The target is a ketosteroid isomerase-like protein from Actinomycetes.

Target sequence: MVTNRTDEFATALTALEGGGGLDTFLTVFADDVELHRPETQQELDGIDGARSFWRQYLGMFDEIRSDFSRVVDGPVGVLEWTSTGRLASGAPITYAGVSLLDFDDAGKVTRFATYFDTQAFGPTPAAS

Starting minibinder: QQYSPEEMEEALKYIRQLLKLIKHIDNDELAEQLYKLLFRILQKFGLTYYAYRIVFSDDDYFDYDEDYEDVNDEEEYIQNFIQEVKEFLQ

Modelled complex:
């Protein structure tokens, strides 16, 4: 019995981050999914859009692991997370964010929107 | 720096063409490695925020000029980016 669609997504994302394969991960999405990064106004659509979205995600890092501090199941799924790893440059990175998920009746993700601390990716600021 | 605004525009257009090509690669592992290479270059030169903005705004209505206004830090990092792209492409 499926008990928490948002937990299942978190588990699938953890497997992706551990090298579990993009084709397997993409099965969690509906064919008409919308994926959003609102801070950059990115909107990608469909399975091809999801493939691009997650290729980009994986391309940022040499390695990444997300820890989910809160997983809320409901009409809208909510993941609160902290991710730790290494940027593609080799530099260490730790950052946090929130992702929102909508689901269809079959439990497939129809909308994924992610919000996170983009300051973690900025240049090292001078003392201002 | 050493780069004109025209050189910067050309480098950014090349980066966008590369990103469009990556989208059409059928092999996920190759596409991922190309994204990693691009991010590695940009991050090495302190352009991590620009890399984030450019890569994650490359769909439909992307316009990097309108989405970014940190002029003092931006121009210096952009000029270094052009230099590194030119060196990398040799």
């Amino acid at each position: 019995m499926v008990t928490n669609r948002t937990d299942e997504f978190a588990t699938a994302l953890t497997a992706l981050e551990g090298g579990g394969g993009l084709d397997t991960f993409l099965t969690v999405f509906a064919d008409d999914v919308e994926l959003h990064r609102p801070e950059t106004q990115q909107e990608l659509d469909g399975i091809d859009g999801a493939r691009s979205f997650w290729r980009q995600y994986l391309g940022m890092f040499d390695e990444i692991r997300s820890d989910f501090s809160r997983v809320v199941d409901g009409p809208v799924g909510v993941l609160e997370w902290t991710s730790t790893g290494r940027l593609a440059s080799g530099a260490p990175i730790t950052y946090a964010g929130v992702s929102l998920l909508d689901f269809d009746d079959a439990g497939k993700v129809t909308r994924f929107a992610t919000y996170f601390d983009t300051q973690a990716f900025g240049p090292t600021p001078a003392a201002s | 720096q050493q780069y004109s605004p025209e050189e910067m525009e050309e480098a950014l257009k090349y980066i966008r063409q590369l990103l469009k090509l990556i989208k059409h690669i059928d092999n996920d592992e190759l596409a991922e490695q190309l994204y990693k290479l691009l991010f590695r270059i940009l991050q090495k030169f302190g352009l991590t925020y620009y890399a984030y903005r450019i890569v994650f705004s490359d769909d439909d209505y992307f316009d990097y000029d309108e989405d970014y206004e940190d002029v003092n830090d931006e121009e210096e990092y952009i000029q270094n980016f052009i230099q590194e792209v030119k060196e990398f492409l040799q």

Every structure and outcome here is computed; none comes from a measurement.

When p.Ala31Ser, p.Glu32Arg and p.Tyr35Glu are applied to the binder, contact with the target should weaken. In helix 2, Ala31 originally rests against target Arg55, Glu32 against target Leu58, and Tyr35 across target Arg55, Gln56 and Gly59. The variant cannot be placed reliably, so its contacts are unknown. Losing the broad aromatic face may hurt, as may putting a positive charge near target Arg55. The starting design remains the running best.

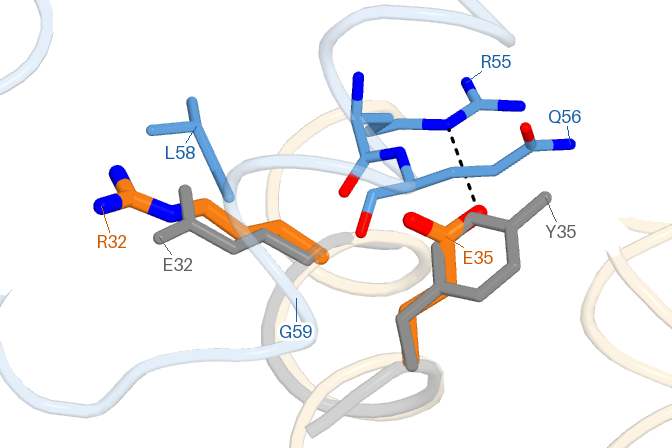
p.Tyr35Glu and p.Glu32Arg near target Arg55, Gln56, Leu58 and Gly59, with old side chains gray, new ones orange and target residues blue. Each close-up shows one of several predicted models, with close polar atoms joined by dashes; the text follows the consensus of the predictions, so the two can differ.

Scoring p.Lys36Ile, p.Gln43Glu and p.Phe56Ala suggests poorer binding. Lys36 lies against target Gly59, Gln43 hydrogen bonds to both the backbone and side chain of target Ser89, and Phe56 in helix 3 touches target Arg37, Thr40, Gln56 and Met60. No dependable pose emerges. Glutamate lacks glutamine's hydrogen bond donor, which could matter, though the three effects cannot be separated.

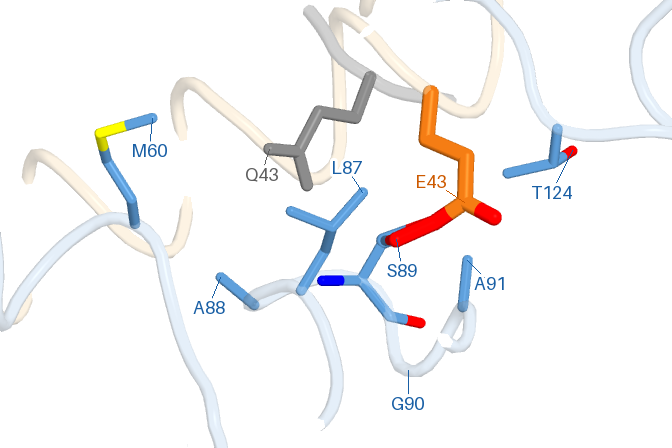
p.Gln43Glu near target Leu87, Ala88 and Ser89.

There is reason to expect that p.Ala31Met, p.Lys36Met and p.Lys44Ala make binding weaker. Lys44 has no lasting target contact, so suspicion falls on the other two. Methionine may crowd target Arg55 at position 31, and it removes the amine beside target Gly59 at 36. The docking is too uncertain to check either idea.

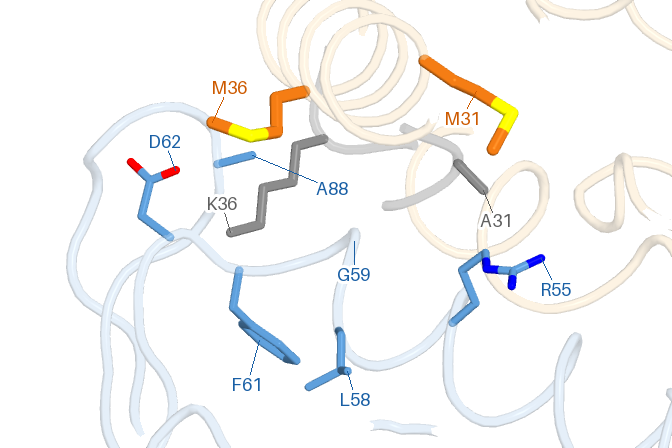
p.Lys36Met and p.Ala31Met near target Arg55, Leu58 and Gly59.

With p.Asp60Glu and p.Asp67Ile, predicted binding stays about the same. Neither loop position holds a steady contact before or after. Elsewhere, Glu32 leaves target Leu58, Thr48 leaves target Phe121, and Gln43 loses its bond to the side chain of target Ser89, all at little apparent cost. The changes are not kept.

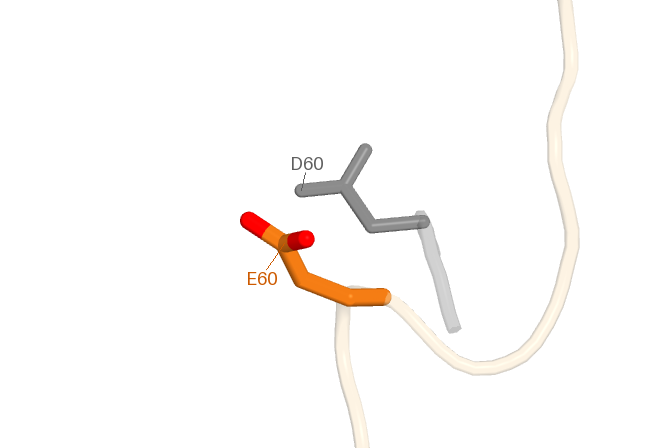
p.Asp60Glu, with no target residue close enough to draw.

Scoring p.Lys36Met with p.Gln43Tyr points to poorer binding, and the model finds no convincing arrangement. A rigid tyrosine may be unable to copy the way Gln43 sits against target Leu87 while bonding to target Ser89. Methionine at 36 is again a suspect.

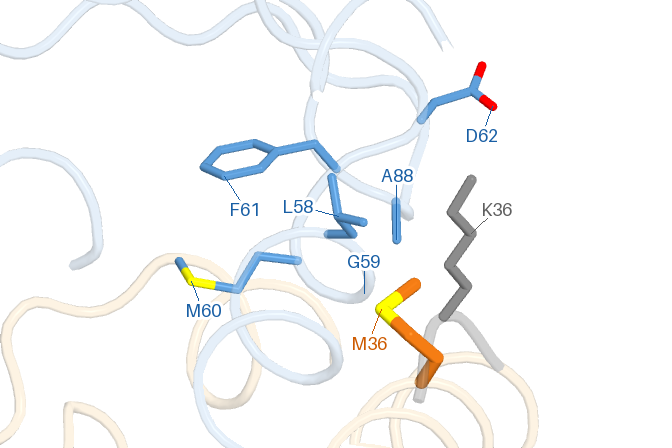
p.Lys36Met near target Gly59, Phe61 and Ala88.

The pair p.Lys36Glu and p.Tyr77Arg is expected to bind more weakly, again without a trustworthy pose. Tyr77 in helix 4 has no regular target contact. Reversing the charge beside target Gly59 is the more direct explanation, although an effect on the binder's own fold is possible. The starting design is still the running best.

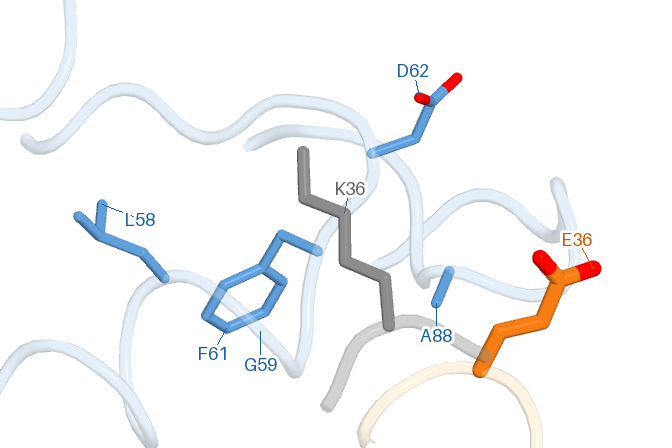
p.Lys36Glu near target Gly59, Phe61 and Asp62.

When p.Glu32Ile, p.Asp67Glu and p.Tyr77Leu are applied, contact should strengthen greatly. Where Glu32 meets only target Leu58, Ile32 also lies against target Arg55. A branched hydrocarbon plausibly suits the leucine and the arginine's nonpolar stem better than a carboxylate that is costly to bury. Positions 67 and 77 stay off the interface but could contribute indirectly. All three changes enter the running best.

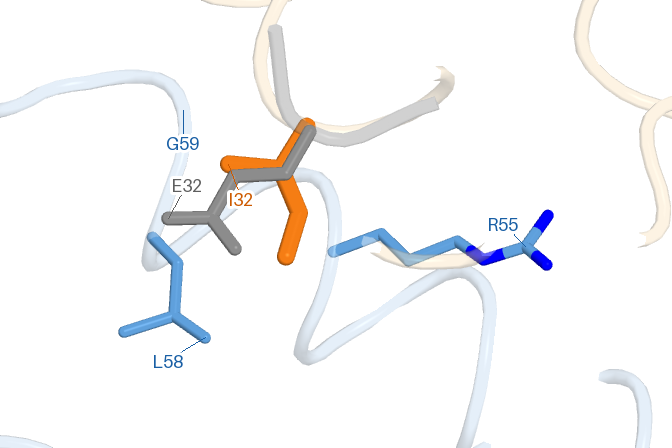
p.Glu32Ile beside target Arg55, Leu58 and Gly59.

Scoring p.Asp28Tyr and p.Ile32Phe suggests much poorer binding. Asp28, in helix 2, touches target Leu22 and forms salt bridges with target Arg51 and Arg55, despite the like charge of target Asp23 nearby. Tyrosine cannot make those bridges, and phenylalanine may be too bulky for the spot Ile32 fills. The variant has no reliable placement.

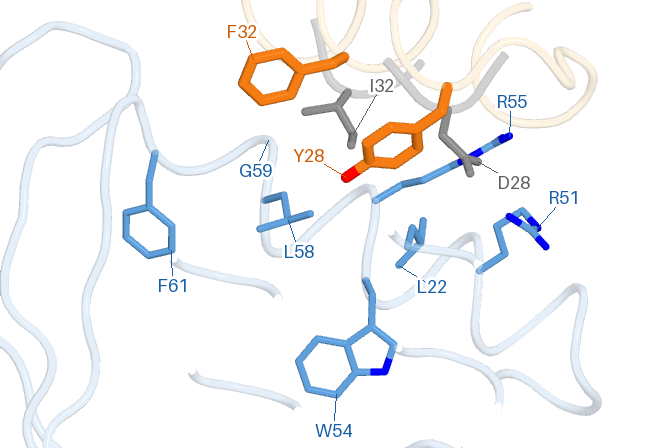
p.Asp28Tyr and p.Ile32Phe near target Leu22, Arg51, Arg55 and Leu58.

There is reason to expect that p.Asp28Glu and p.Phe56Trp make binding far weaker, and the pose is unresolved. Glutamate keeps the charge, but its extra carbon may misalign the salt bridges. Tryptophan may overfill the space Phe56 occupies among target Arg37, Thr40, Gln56 and Met60. Even conservative changes can be costly in combination.

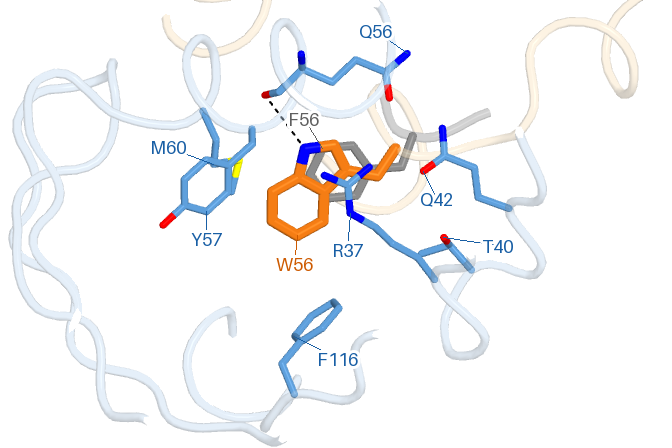
p.Phe56Trp among target Arg37, Thr40, Gln56 and Met60.

With p.Lys36Leu, p.Arg40Val and p.Phe56Trp, contact should weaken sharply. In the running best, Lys36 reaches target Gly59 and Ala88, and Arg40 hydrogen bonds to the backbone of target Ala88. The shorter, nonpolar replacements offer no side-chain donors, and tryptophan may again be too large. Without a credible pose, these remain guesses.

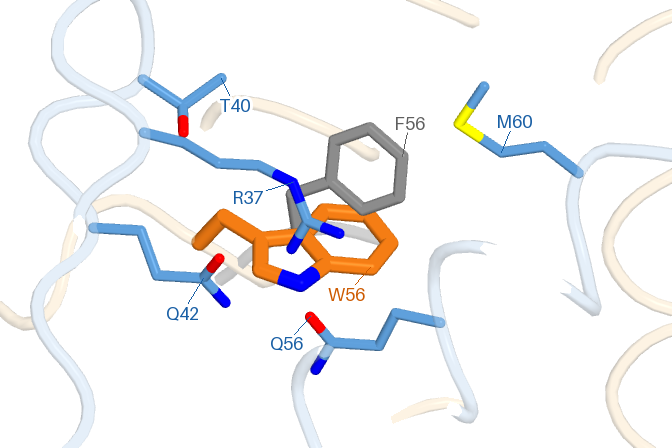
p.Phe56Trp near target Arg37, Thr40, Gln42 and Met60.

Scoring p.Phe56Asn and p.Ser57Gly suggests better binding. Asn56 touches only target Gln42, giving up the phenylalanine's wider contacts and its backbone hydrogen bond to that residue. Gly57 loses serine's faint touch on target Gln42, and binder Asp58 lets go of target Gln42 and Glu43. These losses do not explain the gain; perhaps a small polar residue followed by glycine eases the end of helix 3. Both changes join the running best.

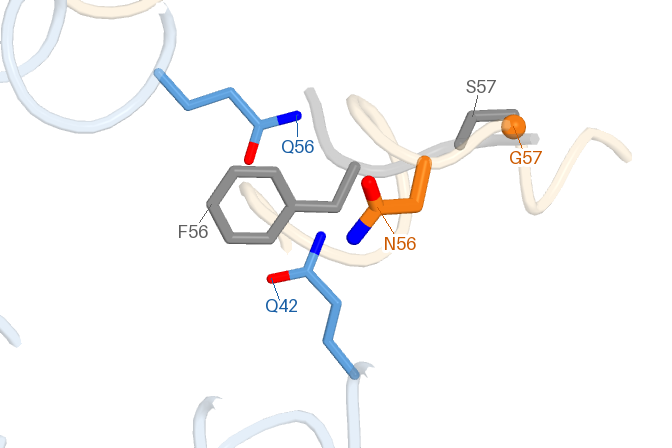
p.Phe56Asn and p.Ser57Gly near target Gln42 and Gln56.

The combination of p.Asp28Glu and p.Ala31Asp is expected to bind far more weakly, with no settled pose. Extra acid near target Arg51 and Arg55 sounds attractive, but Ala31 lies directly against that second arginine, where a carboxylate may fit poorly. It could also repel Glu28 one helical turn away.

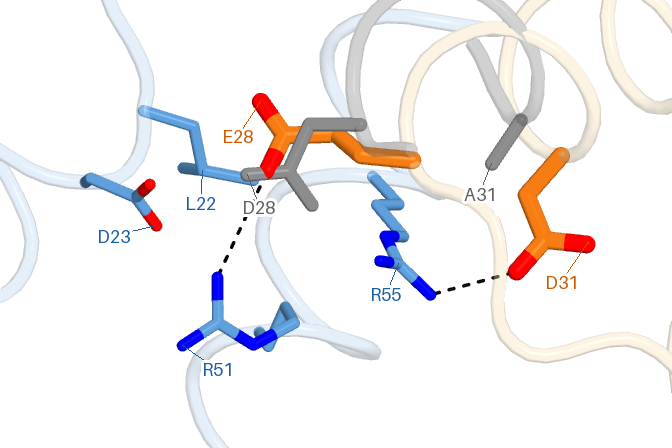
p.Asp28Glu and p.Ala31Asp near target Leu22, Asp23, Arg51 and Arg55.

When p.Ala31Phe, p.Arg40Gln and p.Gly46Ala are applied, contact should weaken substantially. Phe31 still meets target Arg55, Gln40 adds target Ser89 to the Ala88 contact, and Ala46 in a loop grazes target Pro123. Binder Phe39 and Thr48 gain interactions with target Phe121. However, Tyr35 comes off target Arg55, Gln43 no longer rests on target Ser89, and Val55 leaves target Gln56. The larger ring at 31 may displace Tyr35, though no variant tests it alone.

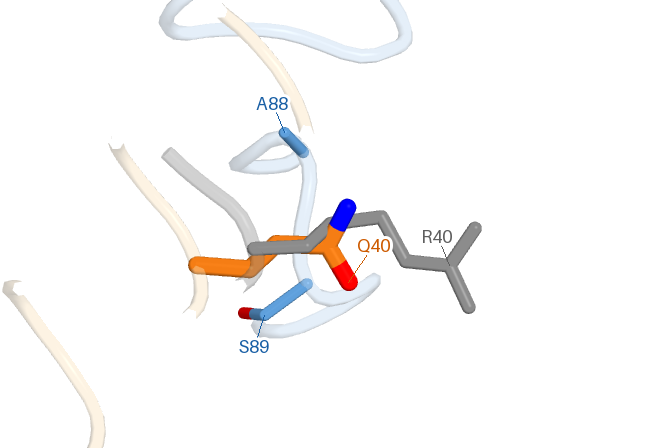
p.Arg40Gln beside target Ala88 and Ser89.

Scoring p.Ile32Val and p.Asn56Val suggests poorer binding. Val32 keeps target Arg55 and Leu58, though with one carbon fewer to cover them. Val56 trades target Gln42 for target Arg37, Gln56 and Met60, plus a backbone hydrogen bond to target Thr40. The added contacts bring no net benefit, and the reason is unclear. The design with Ile32 and Asn56 stays the running best.

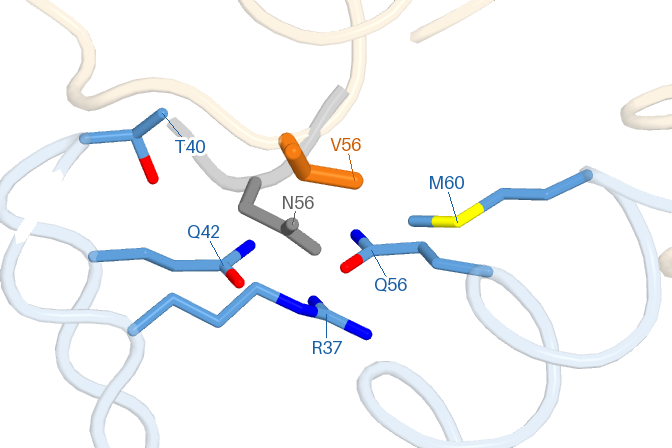
p.Asn56Val among target Arg37, Thr40, Gln42, Gln56 and Met60.

There is reason to expect that p.Leu42Phe, p.Tyr52Gln and p.Val55Ile make binding stronger. In helix 3, Tyr52 lies against target Arg37, Thr40 and Met60, whereas Gln52 meets target Thr40 and Gln42 and hydrogen bonds to target Gln56. An amide plausibly suits this polar patch. Ile55 only brushes target Gln56, which Val55 contacts more fully, and position 42 stays clear of the target. The three are carried forward together.

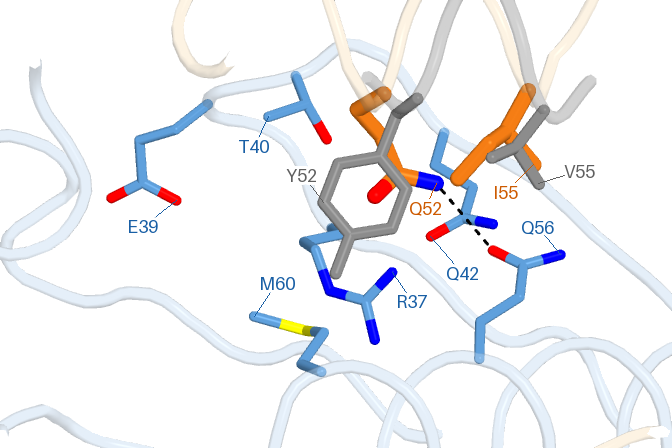
p.Tyr52Gln and p.Val55Ile near target Thr40, Gln42 and Gln56.

With p.Tyr35Arg, p.Tyr61Ser and p.Phe62Leu, predicted binding drops steeply. Arg35 still touches target Arg55 and Gln56, but loses tyrosine's hydrogen bond to the latter and puts like charges side by side. The binder shifts: Phe39 swaps target Gly59 for Leu87, Thr48 leaves target Phe121, and Gln52 leaves target Gln42. Loop positions 61 and 62 make no steady target contact either way, though their rings may support the fold. These changes are dropped.

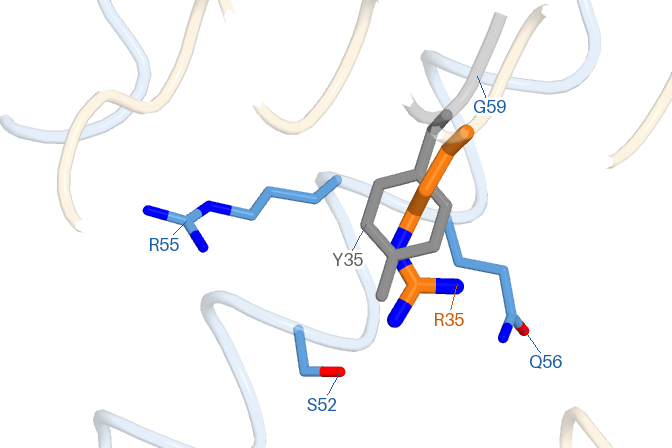
p.Tyr35Arg near target Ser52, Arg55, Gln56 and Gly59.

The best design overall carries p.Glu32Ile, p.Leu42Phe, p.Tyr52Gln, p.Val55Ile, p.Phe56Asn, p.Ser57Gly, p.Asp67Glu and p.Tyr77Leu. It is predicted to bind far better than the start, with a confidently modelled interface.

Final sequence: QQYSPEEMEEALKYIRQLLKLIKHIDNDELAIQLYKLLFRIFQKFGLTYYAQRIINGDDDYFDYDEEYEDVNDEEELIQNFIQEVKEFLQ

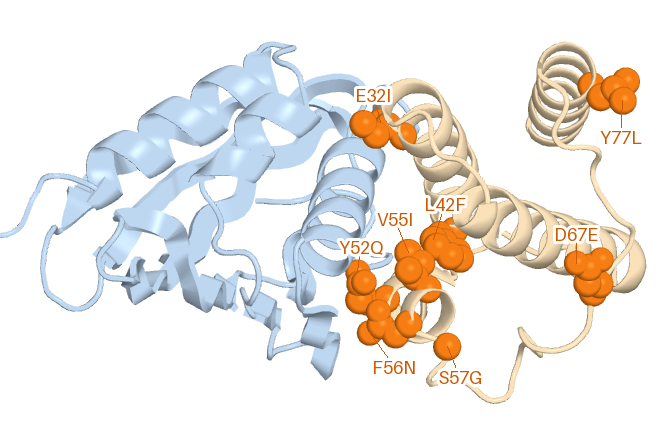
The final complex, with the target pale blue, the binder pale orange and side chains that differ from the start as orange spheres.

The predictions favor a binder whose helix 2 fits closely along the target's Arg51 to Met60 stretch. Target Arg55 is central, receiving backbone hydrogen bonds from binder Ile25 and Asp26 and sharing Asp28 with target Arg51. The preferred pattern is a short acid at 28, a small residue at 31, isoleucine at 32 against target Leu58, tyrosine at 35 bonding to target Gln56, and phenylalanine at 39 over target Gly59 and Met60.

Further along, the models favor long side chains with donors: Lys36 bonds to the backbone of target Phe61, Arg40 rests on target Ala88, and Gln43 bonds to target Ser89. In helix 3, Thr48 meets target Phe121, and amides at 52 and 56 suit the area around target Gln42.

They argue against replacing Asp28, Tyr35, Lys36 or Gln43, enlarging positions 31 or 32, putting tryptophan at 56, or adding positive charge beside target Arg55. Every variant combines changes, so each single-position preference is an inference.